Swapping residues in a minibinder against a DNA polymerase beta domain-containing protein

The target is a DNA polymerase beta domain-containing protein from Thermaceae, possibly just one domain of it: MLAILEEPLPGLAQQYGIKSLYLFGSTARDEASPDSDVDFLVRLAQPTFERYIGLKHALEDLLGCKVDLVSAKKVPAELRAHLEADALRLI

The starting binder is: HPELWLRVEAPIPLKSYGGPGPVLGYAEFSIPVGDPRLLKRAKKFVEEQIKRIEKALKKVKDKKVKKRLEDAKKEAEKIKKILEKLLQ

A model of the two together, with the target as the first chain:
Amino acid sequence: MLAILEEPLPGLAQQYGIKSLYLFGSTARDEASPDSDVDFLVRLAQPTFERYIGLKHALEDLLGCKVDLVSAKKVPAELRAHLEADALRLI
Amino acid sequence: HPELWLRVEAPIPLKSYGGPGPVLGYAEFSIPVGDPRLLKRAKKFVEEQIKRIEKALKKVKDKKVKKRLEDAKKEAEKIKKILEKLLQ
């Protein structure tokens, strides 16, 4: 799964203005099933809806599965423990 | 340039970590109020999140998690109404 992202990631970062992108949840722990959503946390230089939804769909198209894309000014408290335990920084 | 700043909450189905149900994640973004194409796409996105919350509500038994999901749904419905008004 992560290998699929290696080649496209620099282009995605430039196209959508990605400041940082983290993978978390079951996929980051290598515990995902084929039907699992893939969870990302992104920080965008300009968090417009067009960039947000475009990136979400681009990741879904590349991965062939649903993506939960978190875009937040600060990390939600309920997610922080999961991110500290197993997040993988991709950008 | 008039824009709205929106925060749409949705359940993330993380494995239980000693917790009683899904964790709420969210998407925060700006949207220009004069662009009907983007407003329609945002409305569709919000509708999809409402459906995800409704699905989670059918499975969750914990009262606190249920209330969090119900509150998130209520807020998403308000956002949907705002988008509908802007599209009129």

All structures and outcomes here are computed rather than measured, and real binding may differ.

What does L14D do in one of the binder's loops? Predicted affinity decreases, so the starting design remains the running best. The leucine rests against target H82. The aspartate gives that up and hydrogen-bonds to the backbone of target S26, but sits near the like charge of target D39. Repulsion and lost packing probably outweigh the new bond.

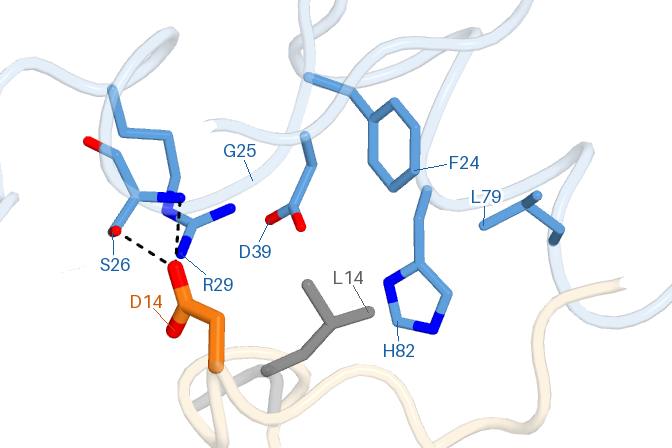
L14D near target S26, D39 and H82, with the old side chain gray, the new one orange and target residues blue. These views use one predicted model apiece and draw its polar contacts as dashes; some don't hold up in repeat predictions, and the text doesn't count them.

How does the binder take F29Y, in its second strand? Predicted affinity falls sharply, and the swap is dropped. The phenylalanine lies against target F49 and Y52, while the tyrosine design has no reliable pose. The added hydroxyl may be hard to fit or to satisfy among these aromatic rings.

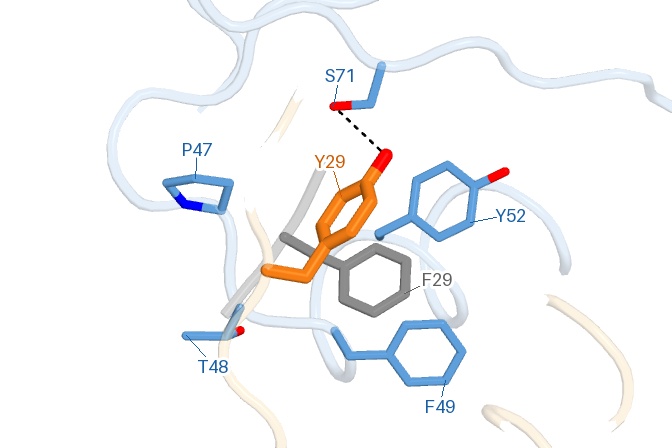
F29Y beside target F49 and Y52.

What about shortening the neighboring side chain with E28D? Predicted affinity hardly moves, and E28 stays. The aspartate loses the packing on target A72 and the hydrogen bond to the backbone of target K73, but keeps the backbone bonds to target S71. The main chain seems to matter more here than side-chain reach.

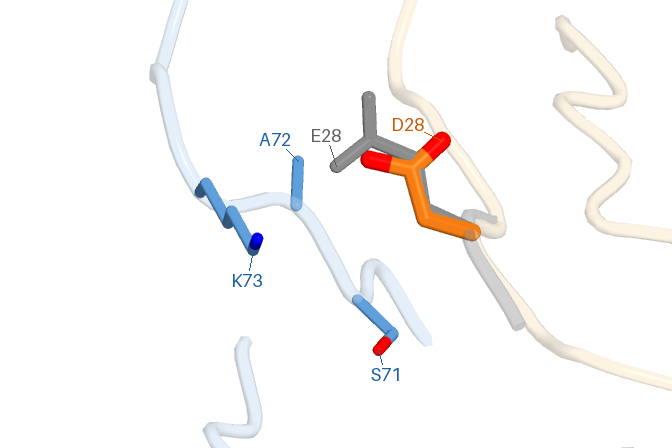
E28D with target S71, A72 and K73.

What happens with I12H in the first strand and Y26W in the second? The design comes out far behind in the prediction and is set aside. Position 12 only grazes the target either way, though the histidine leans toward target D37 and away from F24 and V70. The tryptophan keeps the backbone bond to target S71 and the contact with P76, but loses A72. Binder V23 and E28 also lose packing. Either swap could be responsible.

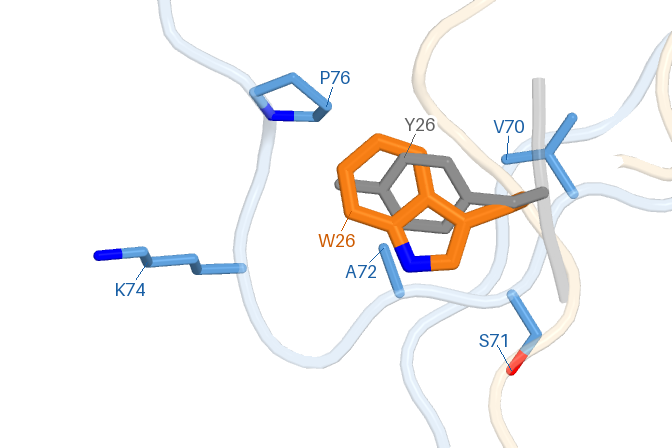
Y26W with target S71, A72 and P76.

And Y26F together with I31K, both in the second strand? Predicted affinity decreases steeply, so neither is kept. Binder Y26 had covered target A72 and P76, and binder I31 had leaned on target F49, but the new design cannot be placed with confidence. A charge beside that ring seems more disruptive than removing a hydroxyl, although the pair cannot show this.

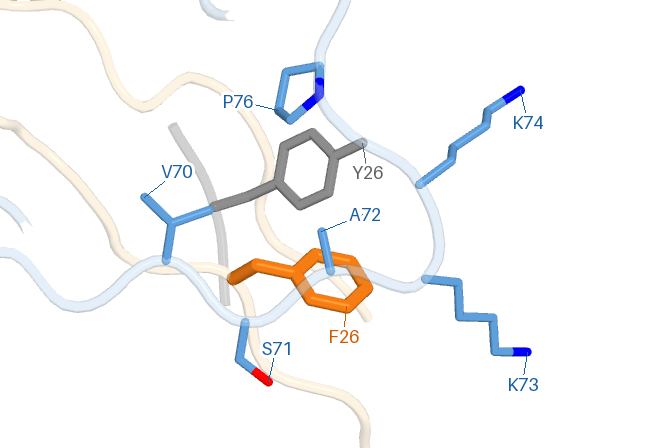
Y26F, laid onto the earlier design's pose, near target S71, A72 and P76.

How do A27P and F29L fare in the same strand? They come out behind in the prediction and are dropped. The leucine still meets target F49 and Y52, but the proline loses the alanine's contact with Y52. Binder Y26 loses its backbone bond to target S71, and binder W5 and L14 lose packing, though binder R41 gains a hydrogen bond to target H57. Proline, rigid and lacking an amide hydrogen, may distort the strand, but the leucine could share the cost.

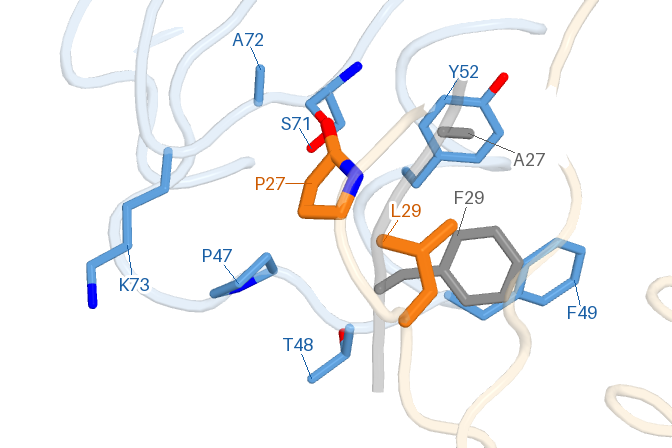
A27P and F29L near target F49, Y52 and S71.

What does I12N do by itself? Predicted affinity falls a long way, and I12 stays. The isoleucine only brushes target F24, D39, D68 and V70, yet with asparagine no dependable pose emerges. Such light contacts hardly explain the loss. A branched, nonpolar side chain may be needed to support the binder's own first strand.

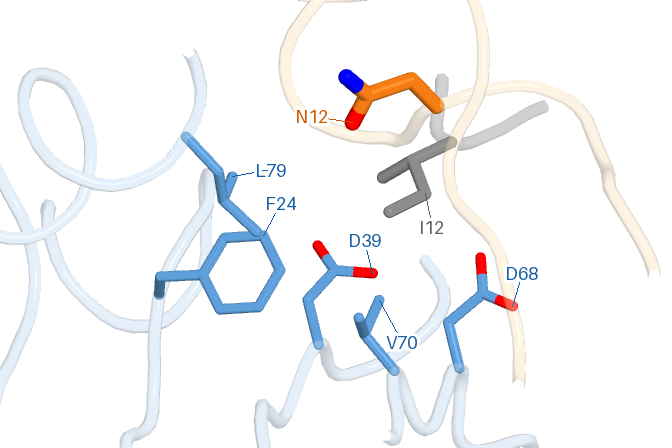
I12N near target F24, D39, D68 and V70.

What comes of G34S, in the loop after the binder's second strand? Predicted affinity increases, and this design becomes the running best. Neither residue touches the target consistently, so contacts do not explain the gain. Serine is less flexible than glycine and might steady the loop.

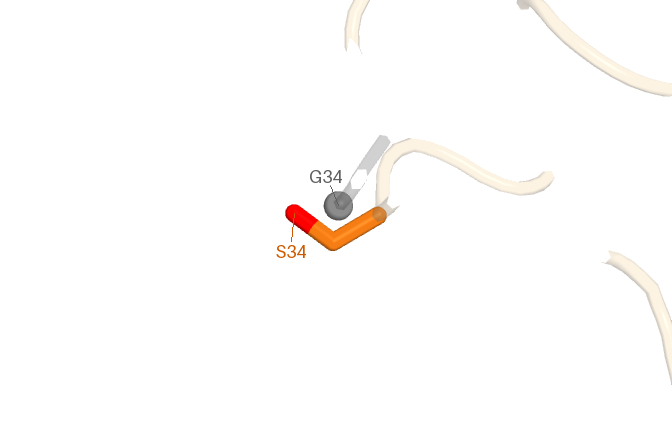
G34S, with no target residue close enough to draw.

With S34 in place, what do R7Y and I31V bring? The design comes out about level with the running best in the prediction and is not adopted. Position 7, in the first strand, has no lasting target contact, and the valine meets target F49 as the isoleucine did. Binder E28 gains a salt bridge to target K73, binder Y26 trades target P76 for K74, and binder W5 and L14 lose some packing. A smaller nonpolar side chain appears sufficient at 31.

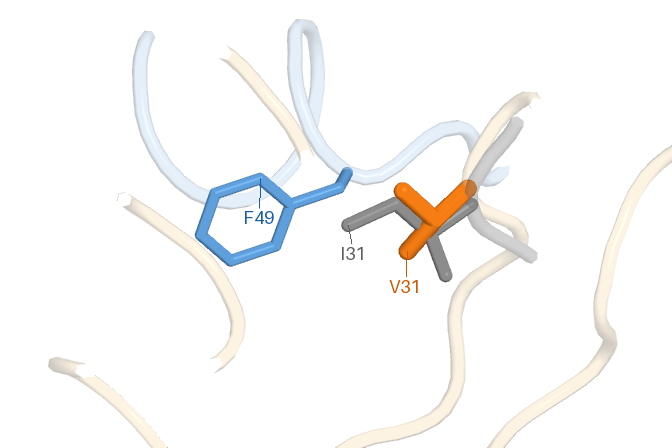
I31V beside target F49.

Does reversing a charge with E70K, in the binder's second helix, matter? Predicted affinity is essentially unchanged, and E70 is retained. Neither side chain makes steady contact with the target, which probably leaves the charge little to act on.

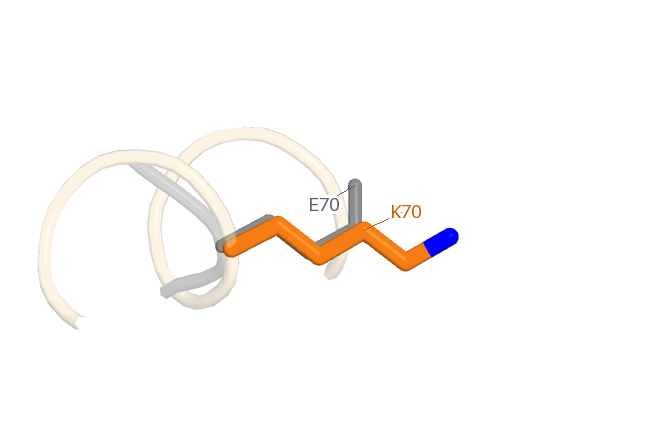
E70K, with no target residue near enough to show.

How does I31N work alongside R41Y, in the first helix? Predicted affinity decreases greatly, and both are discarded. The asparagine only skims target F49 and E50, while the tyrosine keeps the arginine's contact with F49 and reaches target I53 and H57. The binder shifts: its P13 meets target F24, but its W5 leaves P47 and K73, and its Y26 leaves P76. A polar residue at 31 may be the trouble, or the bulky ring may displace the binder.

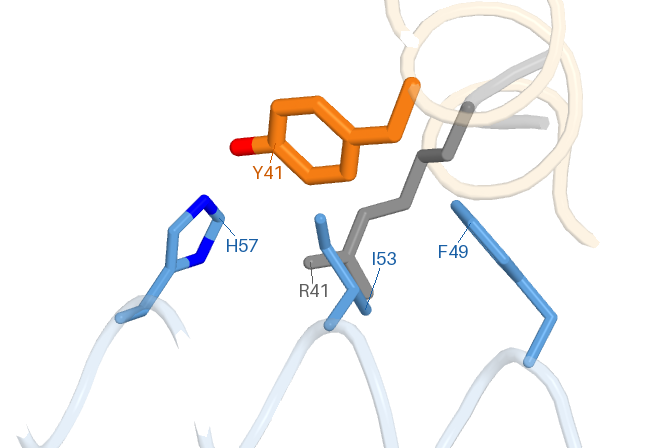
R41Y with target F49, I53 and H57.

What follows from L24H in the second strand and F45L in the first helix? This pair comes out well behind in the prediction and is not carried forward. Binder F45 spans target F49, Y52, I53 and K56, whereas leucine reaches only Y52. The histidine packs against target E78, which L24 hardly touched, and adds a backbone hydrogen bond to it. Binder S16 and Y17 gain contacts, while binder L14 and E28 lose some. Uncovering the helical patch is a plausible cause, though not an isolated one.

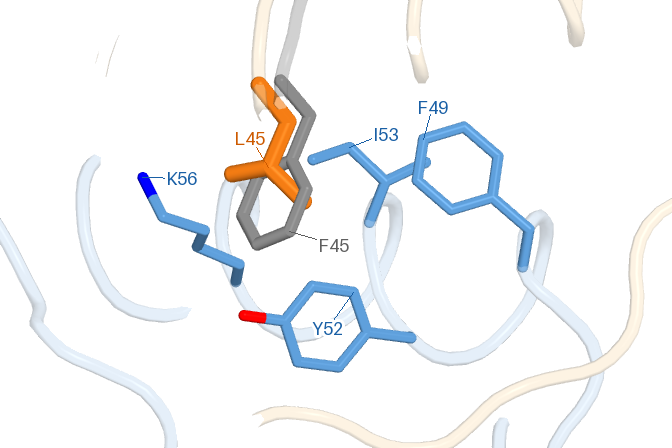
F45L facing target F49, Y52, I53 and K56.

What is the effect of V23K, in the second strand? Predicted affinity falls heavily, so V23 remains. The valine nestles against target E78 and L79. Lysine might be expected to pair with that glutamate, but it leaves both residues and only brushes target H82. The spot seems to suit a compact side chain better than a long, charged one.

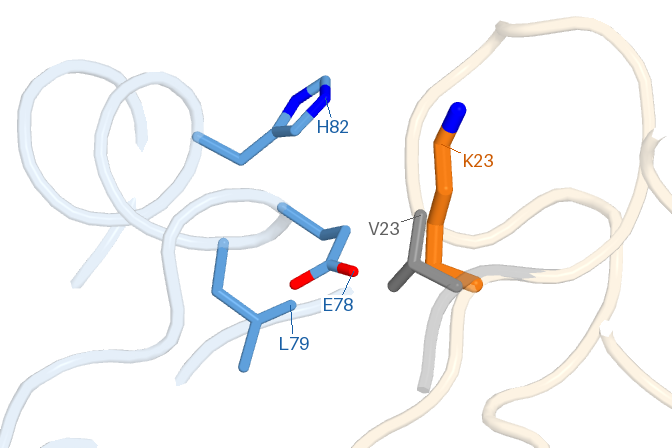
V23K near target E78, L79 and H82.

How about V23T combined with F45Y? Predicted affinity decreases, and the running best stands. Threonine, shaped much like valine, keeps target E78 and L79. The tyrosine holds target F49 and Y52 and hydrogen-bonds to Y52, but loses I53 and K56, while binder E28 slips off target A72. The narrower coverage may be the cost, though the threonine's polarity could contribute.

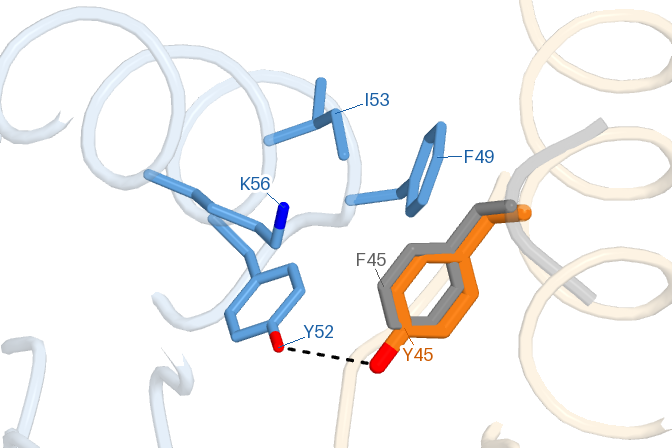
F45Y with target F49, Y52, I53 and K56.

What does R41K change in the first helix? The prediction shows no real difference in affinity, and R41 stays. Lysine lies against target F49 as arginine does, presumably using the nonpolar stretch of its side chain.

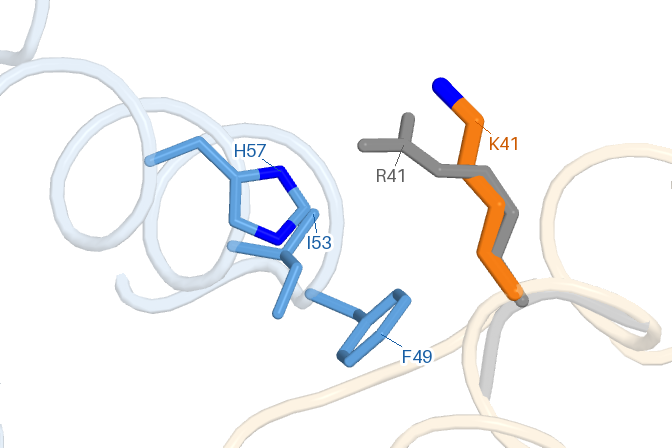
R41K near target F49, I53 and H57.

And if R41L removes that charge altogether? Predicted affinity again holds steady, leaving the running best as it is. Leucine also meets target F49, which suggests that position 41 supplies a nonpolar surface and that its charge is dispensable.

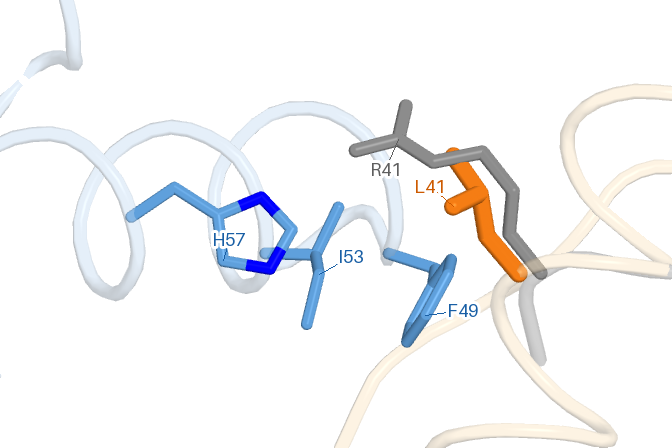
R41L near target F49, I53 and H57.

Where do L24S and F45I leave the binder? They put it far behind in the prediction, and neither is taken up. No trustworthy pose is found. Binder L24 had only grazed target E78, while binder F45 covered target F49, Y52, I53 and K56. Isoleucine may be too small for that patch, but losing L24 could also unsettle the binder's fold.

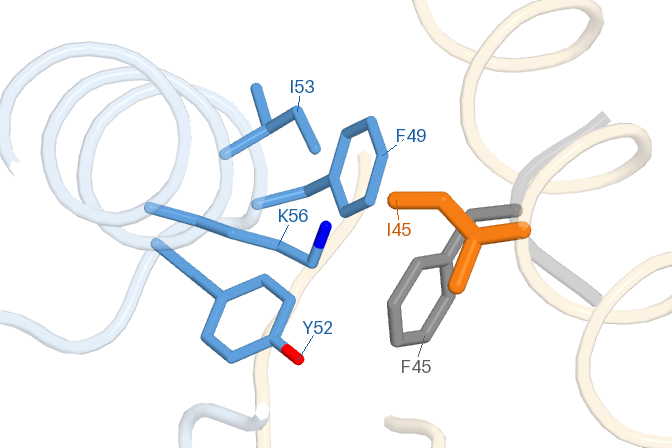
F45I near target F49, Y52, I53 and K56.

What results from P2N, near the binder's N-terminus, with A10V in the first strand? Predicted affinity rises, making this the running best. Position 2 has no steady target contact, and the valine merely brushes target D68. Elsewhere, binder I12 now packs against target V70 and binder Y17 against target D86, while binder W5 lets go of target K73. Valine favors strands and may help seat this one, but neither swap can be credited alone.

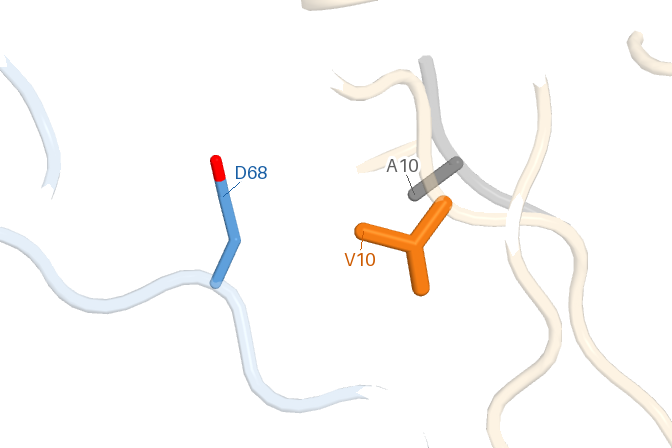
A10V near target D68.

Does Q88N, at the binder's C-terminus, make a difference? Predicted affinity stays about the same, and Q88 is kept. Neither amide has a regular contact with the target, so shortening it probably leaves the interface alone.

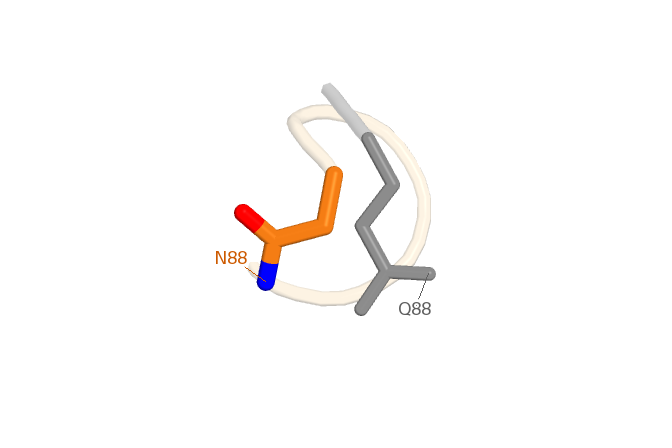
Q88N, with no target residue within drawing range.

The best design overall carries P2N, A10V and G34S. It comes out far ahead of the start in the prediction, with a confidently modelled interface, and its sequence is: HNELWLRVEVPIPLKSYGGPGPVLGYAEFSIPVSDPRLLKRAKKFVEEQIKRIEKALKKVKDKKVKKRLEDAKKEAEKIKKILEKLLQ

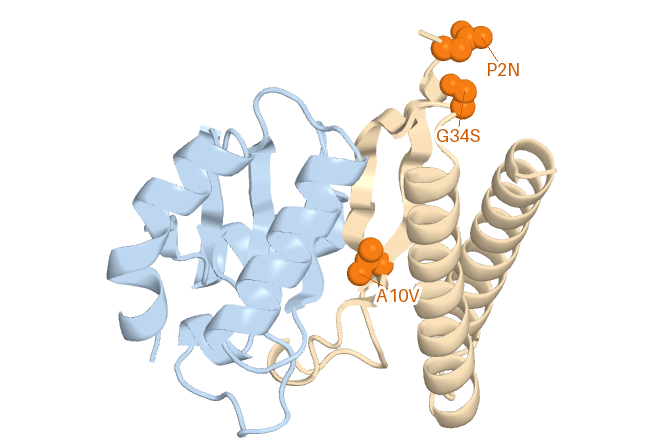
The whole final complex, with the target pale blue, the binder pale orange and the side chains that differ from the start as orange spheres.

What does this target want from a binder? The predictions favor an intact second strand, with binder positions 26 and 28 bonding through their backbones to target S71, and position 30 to target P47 and F49. They also favor nonpolar cover for the patch around target F49 and Y52: phenylalanine at binder 29 and 45, and isoleucine or valine at 31. The evidence at 31 and 45 comes only from paired swaps, as does the case for keeping binder L24, Y26 and A27. Binder position 41 accepts arginine, lysine or leucine.

Beyond that patch, the predictions favor compact V23 against target E78 and L79, nonpolar I12 against target F24, D68 and V70, and L14 against target H82. Salt bridges join binder R37 to target E50, binder R52 to target D37 and D68, and binder R68 to target E78, though none of these arginines is swapped.

The predictions argue against an acid at binder 14, a polar residue at 12, lysine at 23 and a hydroxyl on the ring at 29, and less firmly against proline at 27 or a polar residue at 31. The favored swaps all sit at or beyond the edge of the interface, leaving its central side chains as they were.